The starting design was an 82-residue helical minibinder whose acidic side chains lay against an arginine- and lysine-rich surface of a mammalian fibroblast growth factor. All structures and changes in binding described here were predicted, not measured.

Target sequence: MGLIWLLLLSLLEPGWPAAGPGARLRRDAGGRGGVYEHLGGAPRRRKLYCATKYHLQLHPSGRVNGSLENSAYSILEMTAVEVGIVAIKGLFSGRYLAMNKRGRLYASESYNAECEFVERIHELGYNTYASRLYRTAPSGPGAQRQPSAERLWYVSVNGKGRPRRGFKTRRTQKSSLFLPRVLDPKDHEMVRLLQSGAGLRGGLPGPPGKGTRPRRRRQRKRSRGGHV

Starting design: MTFDEFLEKYNNLWDDLEEIYVAEMGADYPADVFQSDADDIAFFSRYRDIFDDFFAQFDLSDFEDDPDLYFFLDDIARLRQQ

Structure prediction before any mutation:
């Protein structure tokens, strides 16, 4: 247990080379603070379409699932935290996608290190999203034969709309492949209503009951207004 | 057969049994049923005979070259505690 934990922590080294010396120089040049403004820093609004045909959803309850139905909870705000690292926030739930140390996906009320994912471009516009913190270190005889074969833990939605535990995931599984889709006009309308909802929620109590249907004032005005 | 192919068969069995389990246990599956390691152990125990029959079809030592095998075996050992 402790040795596996230490191996997992060693996998968090930012110097893991993907492209040799140039990658190291980019990381150094990507110093704190100013990099996010330099990268154009604005969050991206997307739906994450899994190759299993589900859209990823983050719910106010903290649940993460896939759905065949398009809903407001499919609308995500993706922010670059560092080069190749993203945070994924449900725009309507206000919660961040997260993976815990046991490989369970959840939607967190608070931003924390479990909310950070390595975004990697795959084929045909699909991406993978791997926990920044958690992975399986190789062990046993297979580790000696393939010592660099670390197993990242991926965000996933299976063929039944449920996540898999991170350690059960593979980069090549359909369940781990997500296509970031731009919002359609219906989605933009929902976002527009949310942005204007400060007037609905900030000043006025929502309708508490079902007795708001009548326009009795219109009836009074009509009888008073006479003939125009 | 590769370990990744075996793991996908195992994952599919787990996912199918999960659907049956949720149908038997109630509507709150995502919120209530699989929230902890104890829930996973209870689930595995409920379907122990099916899992045992599944594993009997394979010789897991055939996958000794895969670096994930021992992590997988440790996870199965935890699931079999009860």
């Amino acid at each position: 247990m402790g040795l596996i934990w230490l191996l997992l922590l060693s996998l968090l080294e930012p110097g893991w080379p993907a492209a040799g010396p140039g990658a190291r120089l980019r990381r150094d040049a990507g110093g704190r603070g100013g990099v996010y403004e330099h990268l154009g820093g604005a969050p991206r609004r997307r739906k994450l379409y899994c190759a299993t045909k589900y859209h990823l959803q983050l719910h106010p309850s903290g649940r993460v699932n896939g759905s065949l139905e398009n809903s407001a909870y499919s609308i995500l705000e993706m922010t670059a935290v560092e080069v190749g690292i993203v945070a994924i926030k449900g725009l309507f739930s206000g919660r961040y996608l997260a993976m815990n140390k046991r490989g369970r996906l959840y939607a967190s009320e608070s931003y924390n290190a479990e909310c950070e994912f390595v975004e990697r471009i795959h084929e045909l516009g699909y991406n993978t999203y791997a926990s920044r913190l958690y992975r399986t270190a190789p062990s046993g005889p297979g580790a000696q034969r393939q010592p660099s074969a670390e197993r990242l833990w991926y965000v996933s939605v299976n063929g039944k709309g449920r996540p898999r535990r991170g350690f059960k995931t593979r980069r090549t599984q359909k369940s781990s492949l997500f296509l970031p889709r731009v919002l359609d006009p219906k989605d933009h309308e929902m976002v527009r209503l949310l942005q204007s909802g400060a007037g609905l929620r900030g000043g006025l109590p929502g309708p508490p009951g079902k007795g708001t249907r009548p326009r009795r004032r219109r009836q009074r005005k009509r009888s008073r207004g006479g003939h125009v | 057969m590769t370990f990744d192919e075996f793991l996908e068969k195992y994952n599919n069995l787990w996912d199918d049994l999960e659907e049956i389990y949720v149908a038997e246990m109630g509507a709150d599956y995502p919120a209530d049923v699989f929230q902890s390691d104890a829930d996973d152990i209870a689930f595995f125990s409920r379907y122990r005979d099916i899992f045992d029959d599944f594993f009997a079809q394979f010789d897991l030592s055939d996958f000794e070259d895969d670096p994930d095998l021992y992590f997988f075996l440790d996870d199965i050992a935890r699931l079999r505690q009860q």

From binder helix 1, D4, E8, D15, D16 and E18 formed salt bridges along the target's K160, R162, R164 and R170. Helix 2 set D37 and D40 against target R102, R104 and R165. A binder loop followed the target's P138 to Q146 stretch, and helix 3 placed D68 by target R151 and R170, and F71 on target T136 and F167. Each round swapped residues in the template, the best design up to that point.

Round 1 combined M25R in helix 1 with R46E in helix 2 and gave a better predicted binder. Neither position had a lasting target contact before or after, so local contacts did not explain the gain. The pose shifted, with binder E18 gaining a salt bridge to target R104 and binder L7 settling against target R170. Both swaps entered the template.

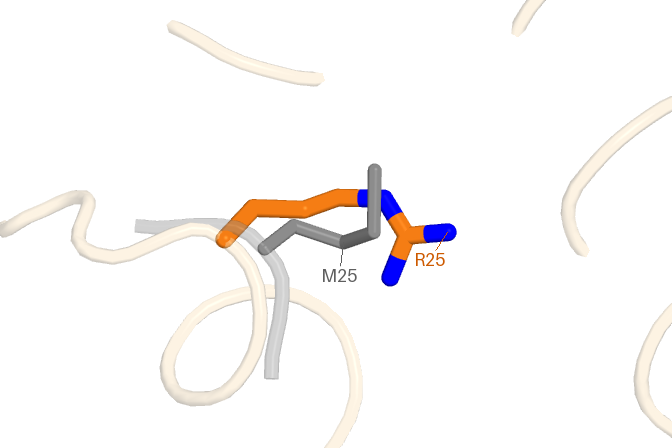
M25R with the old binder laid onto the new pose, the old side chain gray and the new orange; target residues, blue in close-ups, are too distant to appear. Dashes in these pictures mark polar contacts in a single prediction; the text follows the consensus of the predictions, so the two can differ.

In round 2, the loop swaps A31R and S36N made a far poorer predicted binder. A31 had grazed target R104, whereas R31 lay against target R63 in a shifted pose. The backbone hydrogen bond from binder position 36 moved from target R102 to R104. Adding positive charge among arginines may have hurt, though neither swap was tested alone.

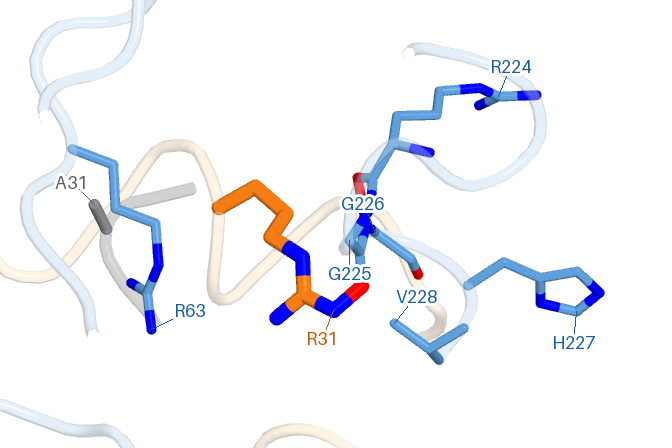
A31R near target R63 and R224 to V228, with the old binder laid onto the new pose.

Round 3 tried D32A and S36D in the same loop, and the result was a much poorer predicted binder. Position 32 held no steady contact as either residue. S36 had made a backbone hydrogen bond to target R102, which D36 only brushed. Losing that bond may have mattered, and the new carboxylate formed no salt bridge in return.

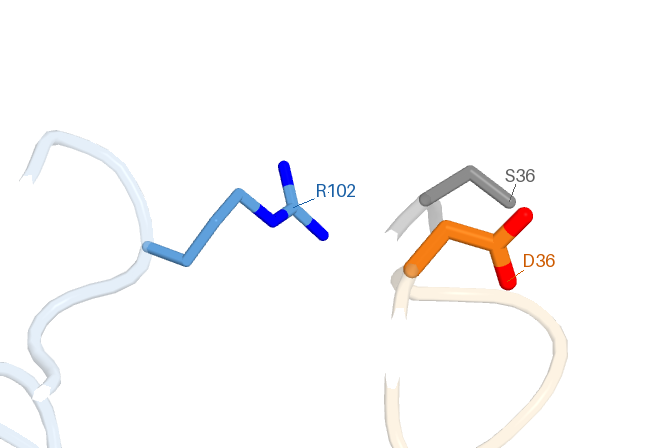
S36D beside target R102.

With D75Y in helix 3, round 4 produced a better predicted binder. The aspartate had scarcely reached target F167, while the tyrosine packed against it. An aromatic ring probably suited this nonpolar neighbor better than a carboxylate, which is costly to shield from water. Y75 was carried forward.

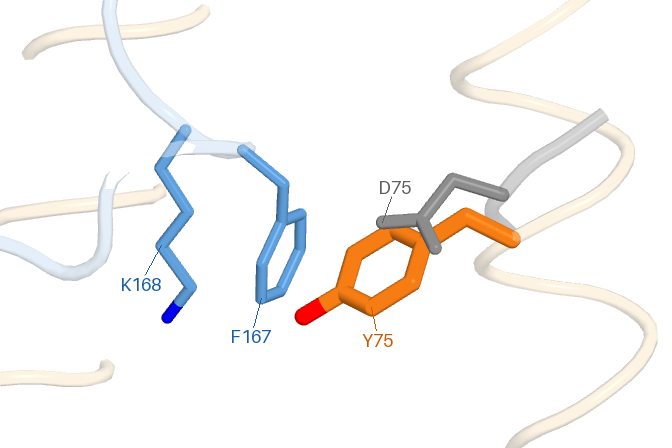
D75Y beside target F167 and K168.

Round 5 placed P67V in the loop before helix 3 and yielded a far poorer predicted binder. P67 had touched the target in the starting design but had no steady contact in this template, and the variant could not be placed reliably. Proline restricts the backbone, so its role may have been to shape the entry into the helix.

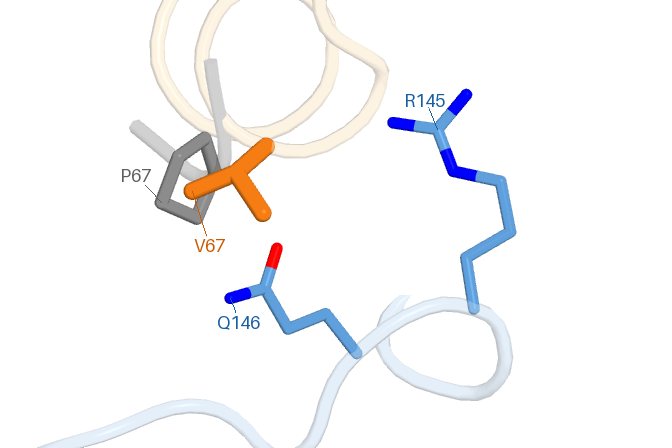
P67V near target R145 and Q146, with the variant laid onto the earlier pose.

E8P and E18T, both in helix 1, made round 6's design a much poorer predicted binder. The glutamates had formed salt bridges with target R164 and R104, respectively. In the different pose that resulted, P8 had no lasting partner and T18 only skimmed target R162. Lost charge pairing and proline's disruption of a helix were both plausible causes.

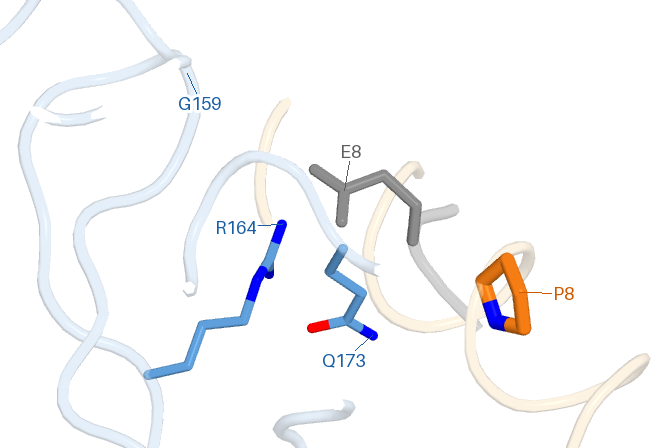
E8P with target G159, R164 and Q173.

Round 7 paired D40L in helix 2 with D68Q in helix 3, giving a far poorer predicted binder. D40 had bridged to target R102 and R165, and D68 to target R151 and R170. No dependable pose emerged with the neutral replacements. Removing charge from both patches may have been too costly, but each swap's share was unknown.

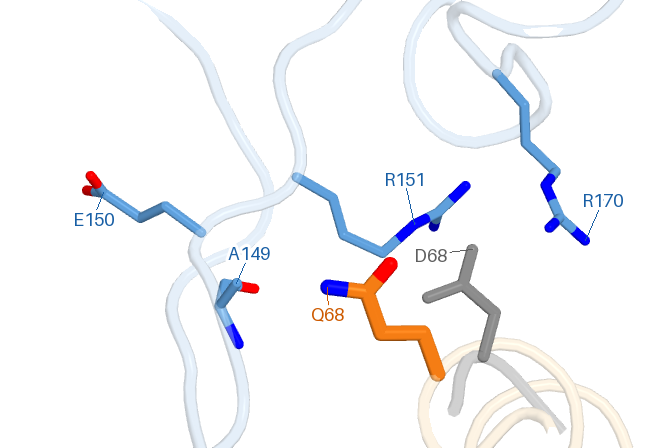
D68Q near target R151 and R170, with the variant laid onto the earlier pose.

Round 8 introduced N11Y in helix 1 and D37W in helix 2; this was a much poorer predicted binder. N11 had nestled against target R164 and K168, hydrogen bonding to the latter's backbone, and D37 had paired with target R102. The variant's placement was uncertain. Bulky rings may have fitted badly where short polar groups had served.

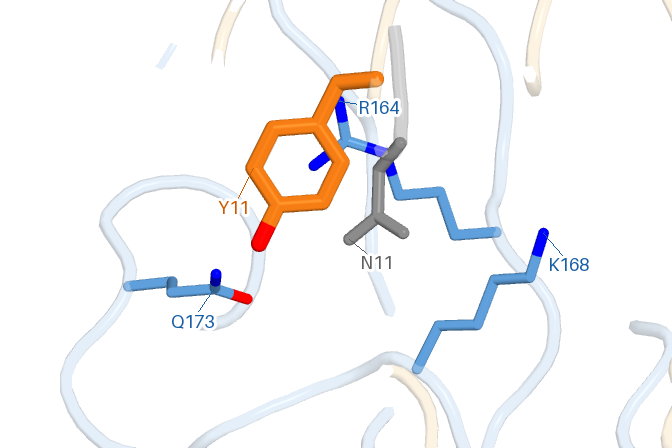
N11Y near target R164, K168 and Q173, overlaid on the earlier pose.

In round 9, L7V and D15K in helix 1 led to a far poorer predicted binder. L7 had rested on target R170, while D15 had a hydrogen bond to target N158 and a salt bridge to target R164. No trustworthy pose was found. Lysine would be expected to repel that arginine, although the shorter valine could also have contributed.

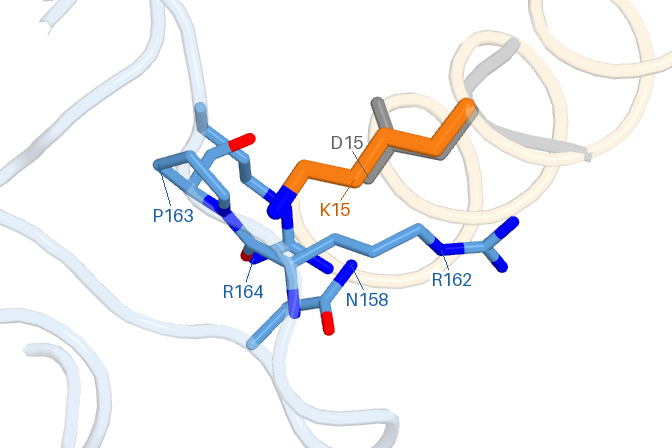
D15K near target N158, R162 and R164, overlaid on the earlier pose.

Round 10 brought D68S and Y70T into helix 3, and the design became a better predicted binder. D68's salt bridges to target R151 and R170 gave way to a serine hydrogen bond with R170. Y70 had lain on target G140, whereas T70 lay on target S139. As the pose shifted, binder L7 gained target K168 and binder E8 gained target Q173, though binder E18 lost its bridge to target R104. The smaller side chains may have allowed better seating; in this pairing, position 68 did not need a charge. Both swaps joined the template.

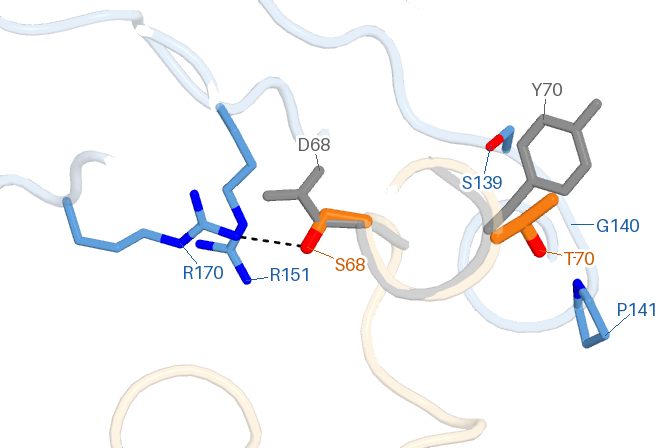
D68S and Y70T near target S139 to P141, R151 and R170, with the old binder laid onto the new pose.

R78D in helix 3, the sole swap of round 11, left a much poorer predicted binder. R78 had leaned on target W16 and hydrogen bonded to the backbone of target G15. D78 kept neither contact, probably because aspartate is short and lacks arginine's hydrogen bond donors. Even against this basic target, extra negative charge was not favored everywhere.

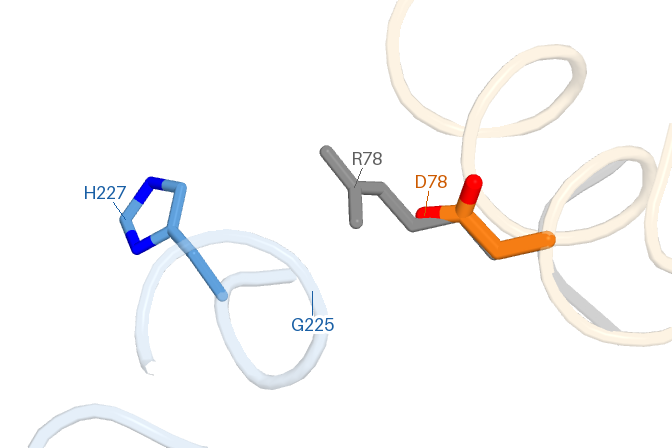
R78D with target G225 and H227, the old binder laid onto the new pose.

Round 12 tested F71M in helix 3 and returned a far poorer predicted binder. F71 had sat among target P17, A18, T136 and F167, and the methionine variant had no convincing pose. Being nonpolar was apparently not enough, suggesting that the flat, rigid ring filled this site better than a flexible chain.

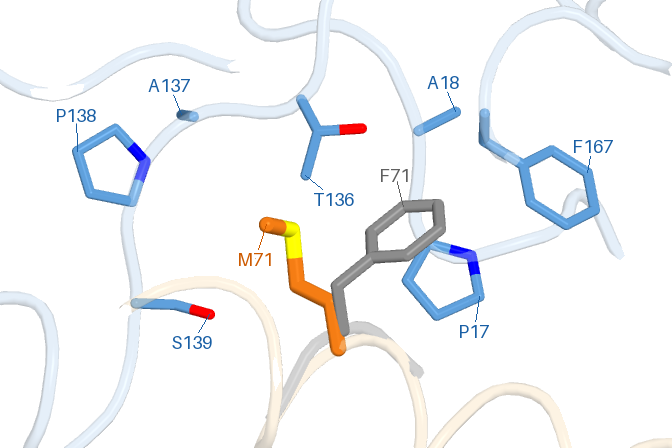
F71M among target P17, A18, T136 to S139 and F167, overlaid on the earlier pose.

For round 13, Y10V in helix 1 came with Y29W in the following loop, making a much poorer predicted binder. Y10 had only glanced off target K168, while Y29 had packed against target R63 and N65. The variant could not be positioned with confidence. Valine may have weakened the helix, or tryptophan may have crowded the loop's contact.

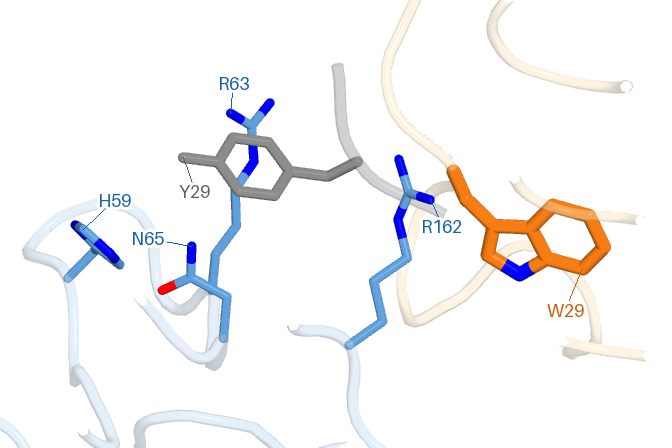
Y29W near target H59, R63, N65 and R162, overlaid on the earlier pose.

Round 14 joined D16A in helix 1 to Q82E at the binder's C terminus and gave a far poorer predicted binder. D16 had formed a salt bridge with target K160, whereas Q82 had no regular partner. The variant lacked a reliable pose. Removal of the bridge seemed the likelier cause, though it was not isolated.

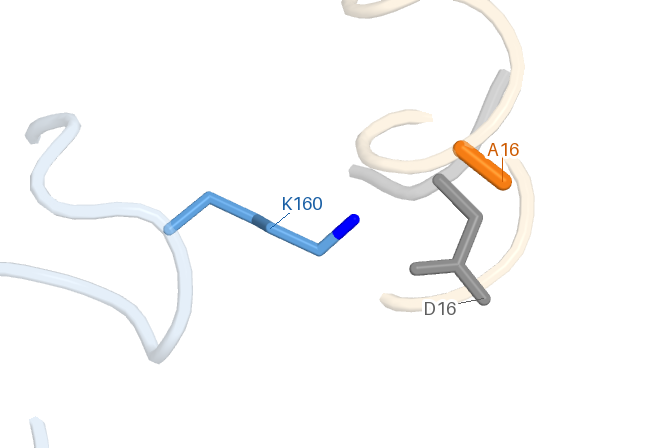
D16A beside target K160.

In round 15, the loop swap D66S and the helix 3 swap T70M produced a much poorer predicted binder. S66 lost the aspartate's salt bridge to target R151, and binder position 70 moved from target S139 to P141. The pose shifted, undoing the contacts of binder L7 with target K168 and binder E8 with target Q173. With position 68 already neutral, D66 may have been an important partner for target R151.

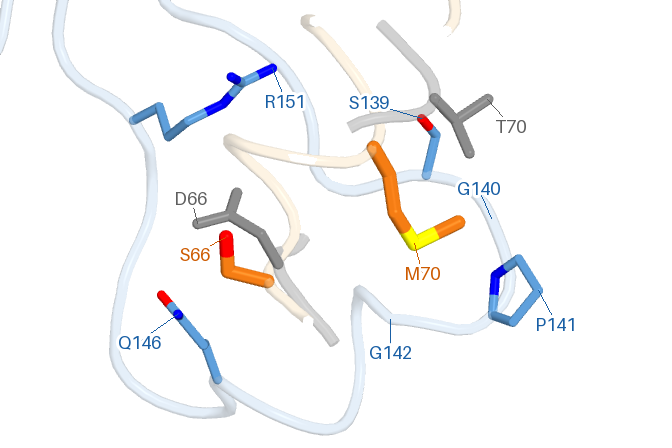
T70M and D66S with target S139 to G142, Q146 and R151.

The best design was the template from round 10, carrying M25R, R46E, D68S, Y70T and D75Y. It was a far better predicted binder than the start, and its interface was modelled with confidence.

Final design: MTFDEFLEKYNNLWDDLEEIYVAERGADYPADVFQSDADDIAFFSEYRDIFDDFFAQFDLSDFEDDPSLTFFLDYIARLRQQ

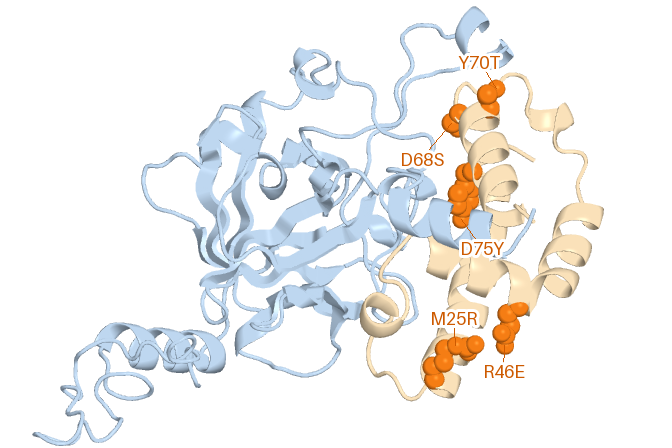
The whole final complex, with the target pale blue, the binder pale orange and side chains that differ from the start as orange spheres.

Against this target, the predictions favored acidic side chains placed opposite particular basic ones. Binder D4 met target R170, binder E8 and D15 met target R164, and binder D16 and E19 met target K160. Binder D37 and D40 served the target's R102, R104 and R165 cluster, and binder D66 its R151. Along helix 1, nonpolar L7 and compact, polar N11 added packing around target K168.

They also favored aromatic rings at binder positions 71 and 75 against target F167, arginine at 78 by target G15 and W16, and proline at 67. These preferences were the clearest, since each was tested alone. Small hydroxyl-bearing residues at binder 68 and 70 were favored as a pair, as were R25 and E46 without direct contacts. On the less certain evidence of paired swaps, the predictions argued against putting positive charge beside target arginines, stripping the acids at binder 8, 15, 16, 40 or 66, placing bulky rings at 11 and 37, replacing S36, or interrupting helix 1 with proline.